# Mutating a nanobody against an HxlR-type protein

The target is an HTH hxlR-type domain-containing protein from Bacteroidota.

Target sequence: MTERKTSSTNYRNQSFLEEKCSLNELLDLVSKRWFSDVLFCIQEGNNRFKLIKDDLKYISDTILSDRLKLLERYGLITRTDFDEIPPKVEYSLTDKGEELSGLLGQMCDFSDTLMAKIDTRAKAAALNT

Starting nanobody, numbered sequentially along its chain: EVQLVESGGGLVQPGGSLRLSCAASGFLLKRGTSSWVRQAPGKGLEWIGRINMLGDTEYNPSLKSLVTISRDNSKNTLYLQMNSLRAEDTATYYCATEKYRGLSGPRKIYWGQGTTVTVSS

In silico complex, binder last:
Amino acid sequence: MTERKTSSTNYRNQSFLEEKCSLNELLDLVSKRWFSDVLFCIQEGNNRFKLIKDDLKYISDTILSDRLKLLERYGLITRTDFDEIPPKVEYSLTDKGEELSGLLGQMCDFSDTLMAKIDTRAKAAALNT
Amino acid sequence: EVQLVESGGGLVQPGGSLRLSCAASGFLLKRGTSSWVRQAPGKGLEWIGRINMLGDTEYNPSLKSLVTISRDNSKNTLYLQMNSLRAEDTATYYCATEKYRGLSGPRKIYWGQGTTVTVSS
Repeated sequence: MTERKTSSTNYRNQSFLEEKCSLNELLDLVSKRWFSDVLFCIQEGNNRFKLIKDDLKYISDTILSDRLKLLERYGLITRTDFDEIPPKVEYSLTDKGEELSGLLGQMCDFSDTLMAKIDTRAKAAALNT
Repeated sequence: EVQLVESGGGLVQPGGSLRLSCAASGFLLKRGTSSWVRQAPGKGLEWIGRINMLGDTEYNPSLKSLVTISRDNSKNTLYLQMNSLRAEDTATYYCATEKYRGLSGPRKIYWGQGTTVTVSS
């Protein structure tokens, strides 16, 4: 059993840079289709699987289940199983989930400025009248 | 339930100043982009300006020197400061807010009921 040697300087510099910030991992997570949509859906009070599915309309059961598991795994929502018949499960945002929702909204505002998009719906409504 | 309630309107003399307020309940203004819009009698809506989540403001160029939009997050309240008021500033003033709702859905917009400002000597 032989461990692969690494160049001490190059390996340490590369390892340091790769572990400096987990932003790419976060961006990969939030860029998954439906991920942020499910988060916001729960924030607005759609706290059960059927309510979320009805609000988002075209999400498949498999994808919604996967997104809820990811959100729970990263501590962004809590899942409460009431152990009832018929089954009752509710979802709610954690403090971290609320913080992430705010960050995503701020990123949306920033990206609209960066991409030279000047559209709030209030501005668009006023201009069209 | 999301509600926006404007206040601070009334009668003011030409050249005067007025500060309008928009108190929000049912959501936090810091989580969205908020705007002021006005409608003079018999006219369409005129956009005044907005403040986004980062605190950046943008104004209608024709009003830019006369108005200031601010937000007090601790009071969950949006403000419109208006200076050097003239008769043509007579209007109903509305606040509105938009919230980001994810990659797949459109933003929702919420409107207040309005407060009336009359500029008359």

Every structure, and every gain, loss or tie in binding, is computed rather than measured.

## M53L

Binder M53 lies in CDR2, with unknown contacts because the starting design cannot be placed reliably on the target. Does M53L send predicted binding up, down, or leave it flat?

Flat. Placement stays uncertain, and the starting design remains the running best.

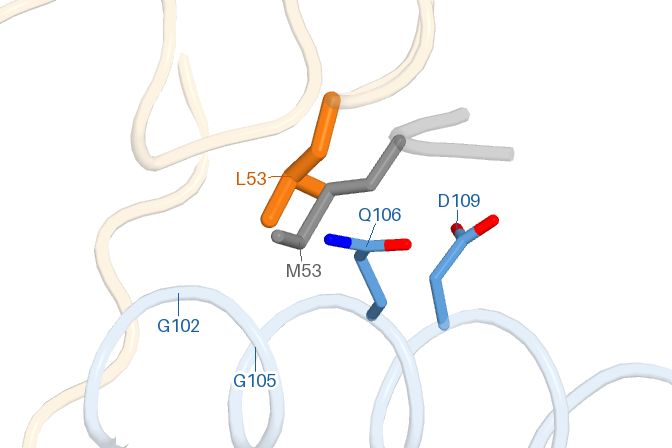
M53L, with the old side chain gray, the new one orange, and target G102, G105, Q106 and D109 blue. Each close-up shows one of several predicted models, with close polar atoms joined by dashes; some don't hold up in repeat predictions, and the text doesn't count them.

## G102N

Binder G102, in CDR3, has no established partner. Does G102N reduce predicted affinity?

Yes, it does, and it is dropped. The loop may need glycine's flexibility, though no dependable structure supports this.

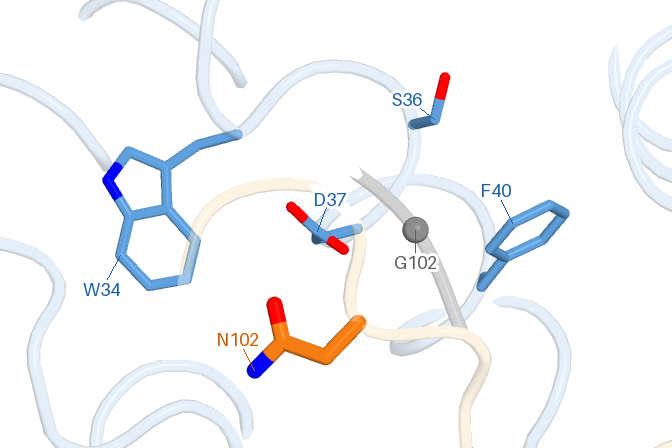
G102N with target W34, S36, D37 and F40.

## E98N

The contacts of binder E98, in CDR3, are also unknown. Does E98N sacrifice modelled binding strength?

No, strength is roughly preserved. Removing the charge does not settle the pose, and the running best stands.

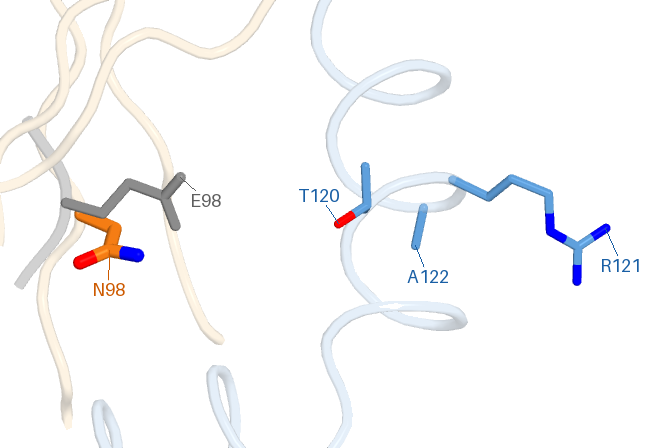
E98N with target T120, R121 and A122.

## Y100K

Binder Y100 is a CDR3 aromatic with no assigned contacts. Would Y100K be worth keeping?

Not especially; predicted binding barely changes, so tyrosine stays. The complex remains too uncertain to interpret.

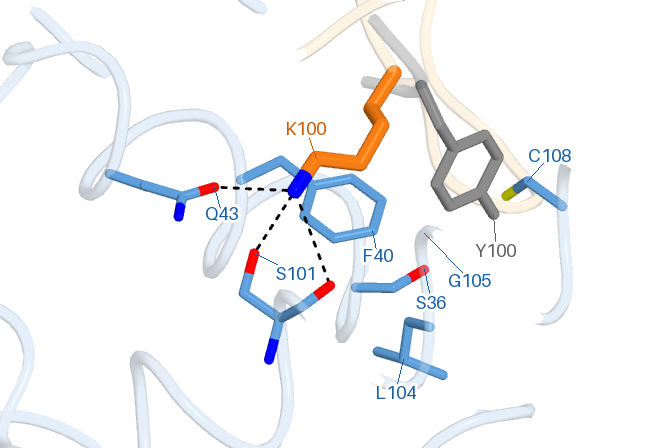
Y100K with target residues including F40, L104 and C108.

## R107Q

Binder R107, in CDR3, has no known partner. Is computed binding up, down or flat with R107Q?

Down, so arginine stays. Its charge or reach may matter, but no reliable pose shows how.

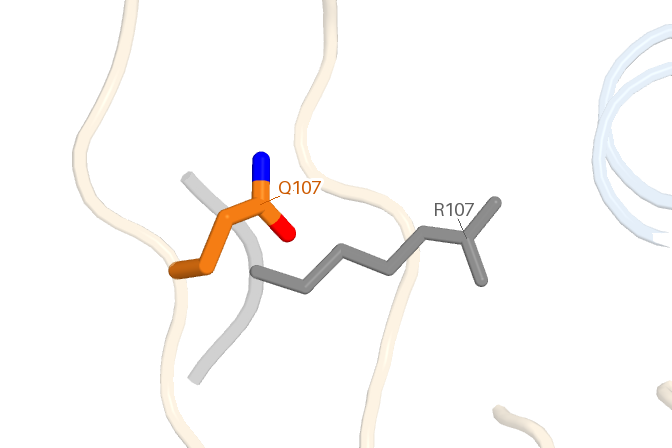
R107Q, with the old binder laid onto the new pose and no target residue close enough to draw.

## E98W

Binder E98, still without defined contacts, becomes tryptophan. Does E98W reduce predicted affinity?

No, it raises it, and this variant becomes the running best. A credible pose emerges, with binder W98 against target C108. Since asparagine makes little difference here, the gain probably comes from the large hydrophobic ring more than from losing the charge.

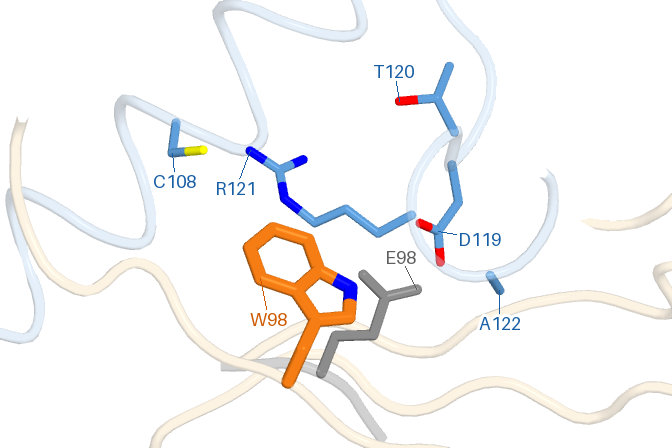
E98W with target C108 and D119 through A122.

## R31L

In the running best, CDR1 residue R31 rests against target Q43 and forms a salt bridge with target E98. Does R31L sacrifice modelled strength?

Yes, a great deal, and it is rejected. The pose becomes uncertain, plausibly because leucine cannot pair with the glutamate.

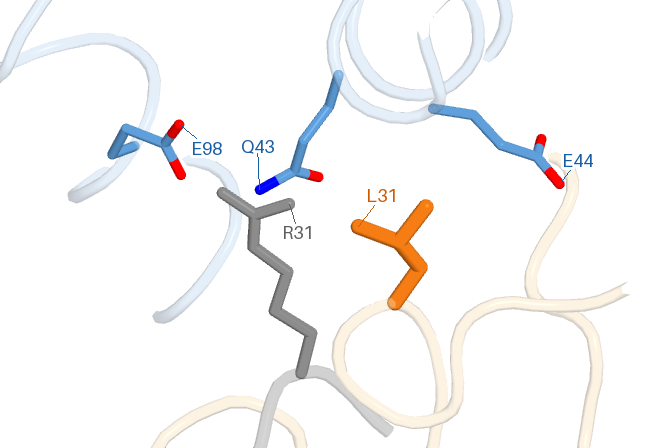
R31L with target Q43, E44 and E98.

## T33N, N52R and K99Q

Binder T33 (CDR1) hydrogen-bonds to target D109, which binder N52 (CDR2) grazes. Binder K99 (CDR3) hydrogen-bonds to target Q43 and lies against target E44, forming a salt bridge. Are these three mutations worth keeping?

No, predicted binding declines, and the binder loses its defined placement. The lost lysine charge is one possible cause, but the effects cannot be separated.

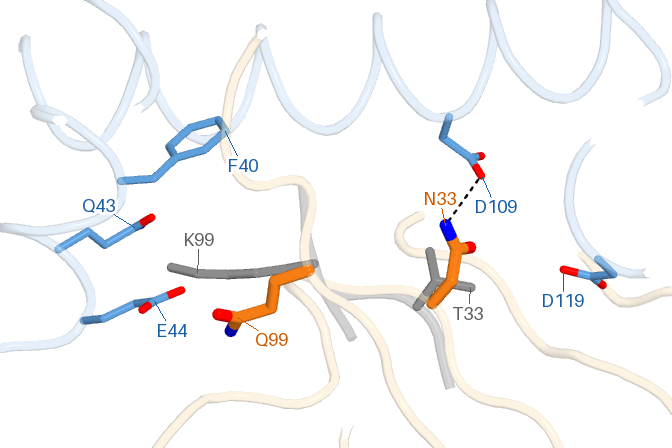
K99Q and T33N with target residues including Q43, E44 and D109.

## R50N and K99L

Binder R50 (CDR2) brushes target D109 and T113, while binder K99 engages target Q43 and E44. With R50N and K99L, is expected binding up, down or flat?

Down, with no trustworthy pose, so neither is kept. Both variants lacking K99 suffer, suggesting that its salt bridge matters, although neither isolates it.

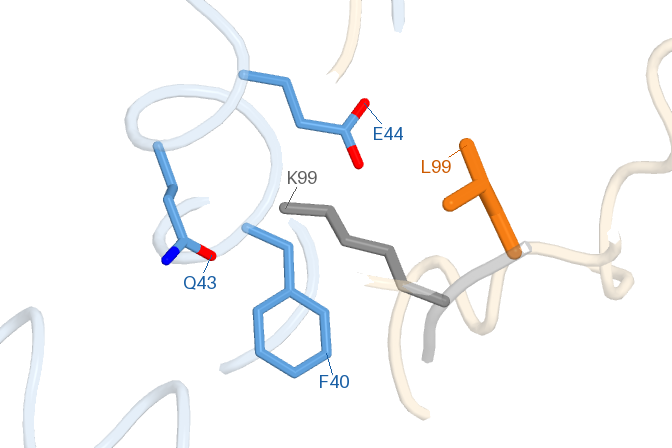
K99L with target F40, Q43 and E44.

## S104N and R107E

In CDR3, S104 touches target W34 and makes a backbone hydrogen bond with target D37. Binder R107 lies against the like-charged target R121. Do S104N and R107E reduce predicted affinity?

Yes, sharply, and both are discarded. No clear pose survives, although the charge reversal might seem to suit target R121. Asparagine may crowd serine's site, or losing R107 may hurt, as with R107Q.

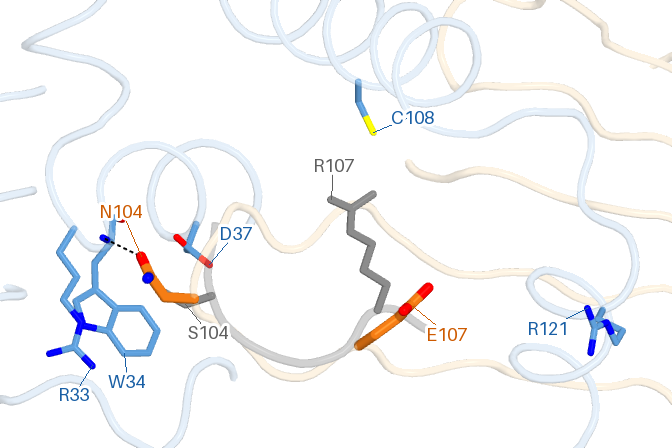
S104N and R107E with target residues including W34, D37 and R121.

## G105R

Binder G105, in CDR3, makes no consistent target contact. Does G105R sacrifice computed strength?

No, strength improves, giving a new running best. Binder R105 forms salt bridges with target E44 and D55 and leans on target L56. The pose shifts, and binder R101 loses its bridge to target D55. Reaching both acids with one long cation apparently outweighs that loss.

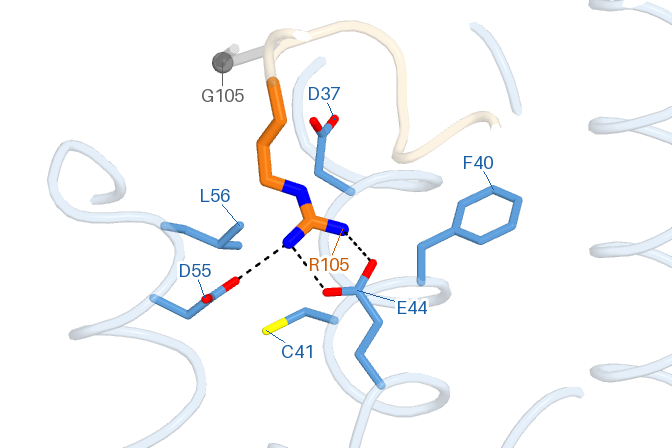
G105R with target residues including E44, D55 and L56.

## K30R and L54T

Binder K30 (CDR1) has no lasting partner, and binder L54 (CDR2) sits against target Q106. Would K30R and L54T be worth adopting?

Yes, predicted binding improves, and both join the running best. Binder R30 still lacks a partner and T54 still meets target Q106, so the contacts do not explain the gain.

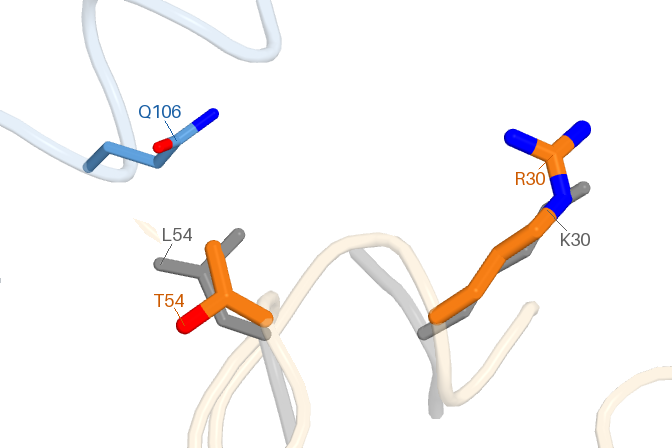
L54T and K30R with target Q106.

## T33R, M53L and L103F

Binder T33 hydrogen-bonds to target D109, and binder M53 covers target G102, G105 and Q106. Binder L103 (CDR3) touches target S31, with backbone hydrogen bonds to target S36 and D37. With all three mutations, is modelled binding up, down or flat?

Up, and all three carry forward. Binder R33 forms salt bridges with target D109 and D112 and hydrogen-bonds to the target's T129 backbone. Binder L53 trades contact with target G102 for a backbone hydrogen bond with D109. Binder F103 keeps target S31 and D37 but loses S36. Pairing arginine with two acids is an appealing explanation, though no mutation can take sole credit.

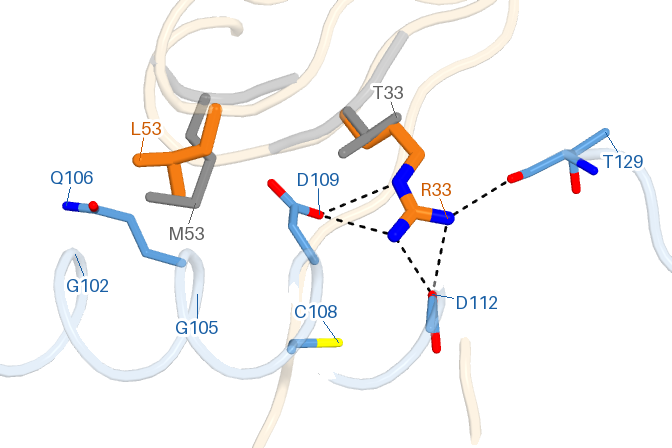
M53L and T33R with target residues including Q106, D109, D112 and T129.

## R31Y and F103L

Binder R31 contacts target Q43 and E98, while binder F103 meets target S31 and D37. Do R31Y and F103L reduce predicted affinity?

Yes, greatly, so the running best stands. Binder Y31 still touches target Q43 but offers target E98 only a hydrogen bond. Binder L103 regains the bond to target S36, and binder R33 loses target T129. New contacts from binder W47, R50 and I109 to target K123, T113 and A126, respectively, do not compensate. The missing salt bridge is a likely contributor, as with R31L.

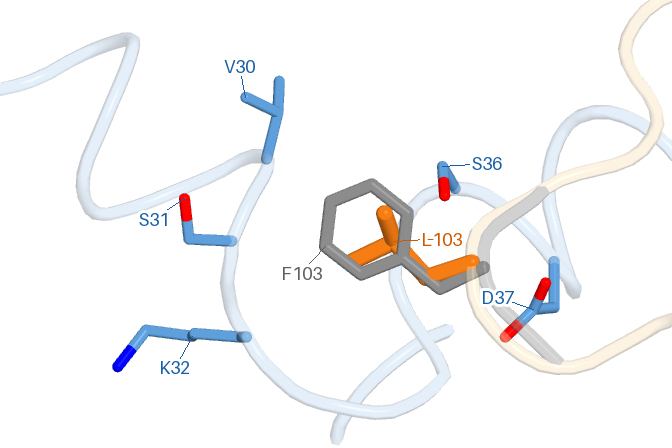
F103L with target residues including S31, S36 and D37.

## T54L

Binder T54 rests against target Q106. Does restoring leucine sacrifice expected strength?

Yes, it does, so threonine stays. Leucine still touches target Q106, but binder R33 loses its bond to target T129. This single mutation suggests that a smaller, polar side chain better suits the spot beside the glutamine.

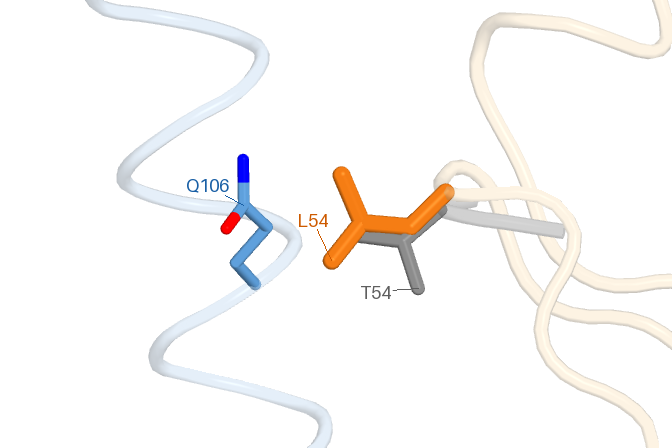
T54L with target Q106.

## R31E and F103L

Binder R31 touches target Q43 and pairs with target E98, and binder F103 contacts target S31 and D37. Are R31E and F103L worth keeping?

No, predicted binding declines. The pose shifts, leaving binder E31 without a stable partner and L103 on target S36. Binder R33 loses target D112 and T129, and binder L53 loses target G105. Binder R33, S35 and L45 gain contacts with target D109, D119 and T120, respectively. Losing the bridge to target E98 may again contribute, though F103L could share the blame.

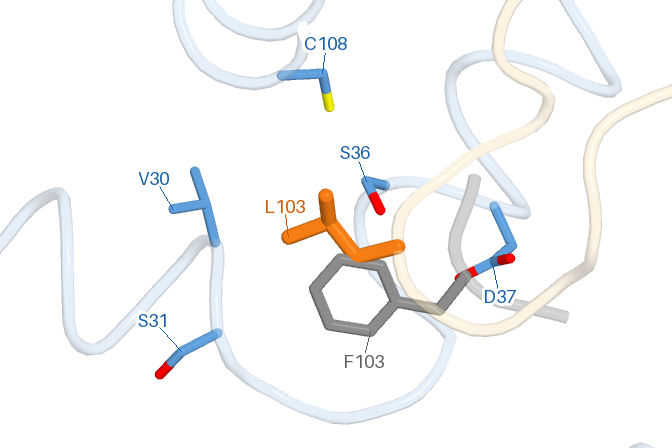
F103L with target residues including S31, S36 and D37.

## R101D and G102I

In CDR3, R101 forms a salt bridge with target E44, and G102 skims target S36, D37 and F40. With R101D and G102I, is computed binding up, down or flat?

Far down, and neither is kept. The pose is no longer dependable. Aspartate may repel target E44, and isoleucine may crowd or stiffen the loop, consistent with G102N.

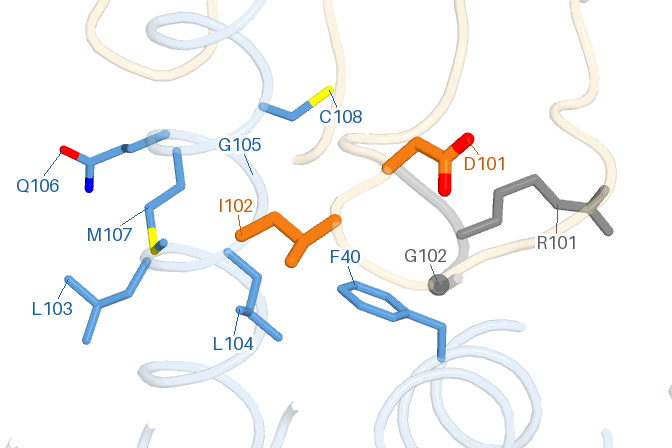
G102I and R101D, laid onto the earlier design's pose, with target F40 and L103 through C108.

## What this target wants from a binder

The overall best design carries K30R, T33R, M53L, L54T, E98W, L103F and G105R. Its predicted binding is far better than the starting design's, with moderate confidence in the interface.

Final sequence: EVQLVESGGGLVQPGGSLRLSCAASGFLLRRGRSSWVRQAPGKGLEWIGRINLTGDTEYNPSLKSLVTISRDNSKNTLYLQMNSLRAEDTATYYCATWKYRGFSRPRKIYWGQGTTVTVSS

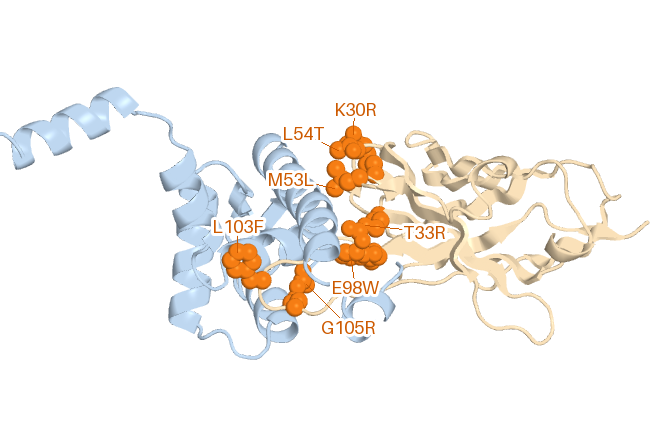
The final complex, with the target pale blue, the binder pale orange and side chains that differ from the start as orange spheres.

The predictions favor long, positive side chains facing the target's acids. Binder R31 pairs with target E98, and binder R33 with target D109 and D112. Binder K99, R101 and R105 converge on target E44, with R105 also reaching target D55.

They also favor a large aromatic at binder position 98, against target C108. Binder Y100 covers neighboring target F40 and L104, and binder F103 meets target S31, though neither ring has a separately demonstrated benefit. Small residues appear to suit other sites: threonine at binder 54 beside target Q106, glycine at binder 102 and, less certainly, serine at binder 104 beside target W34 and D37.

The predictions argue against removing or reversing the binder's positive charges at 31 and 107, and probably at 99 and 101, and against adding bulk at 54 or 102.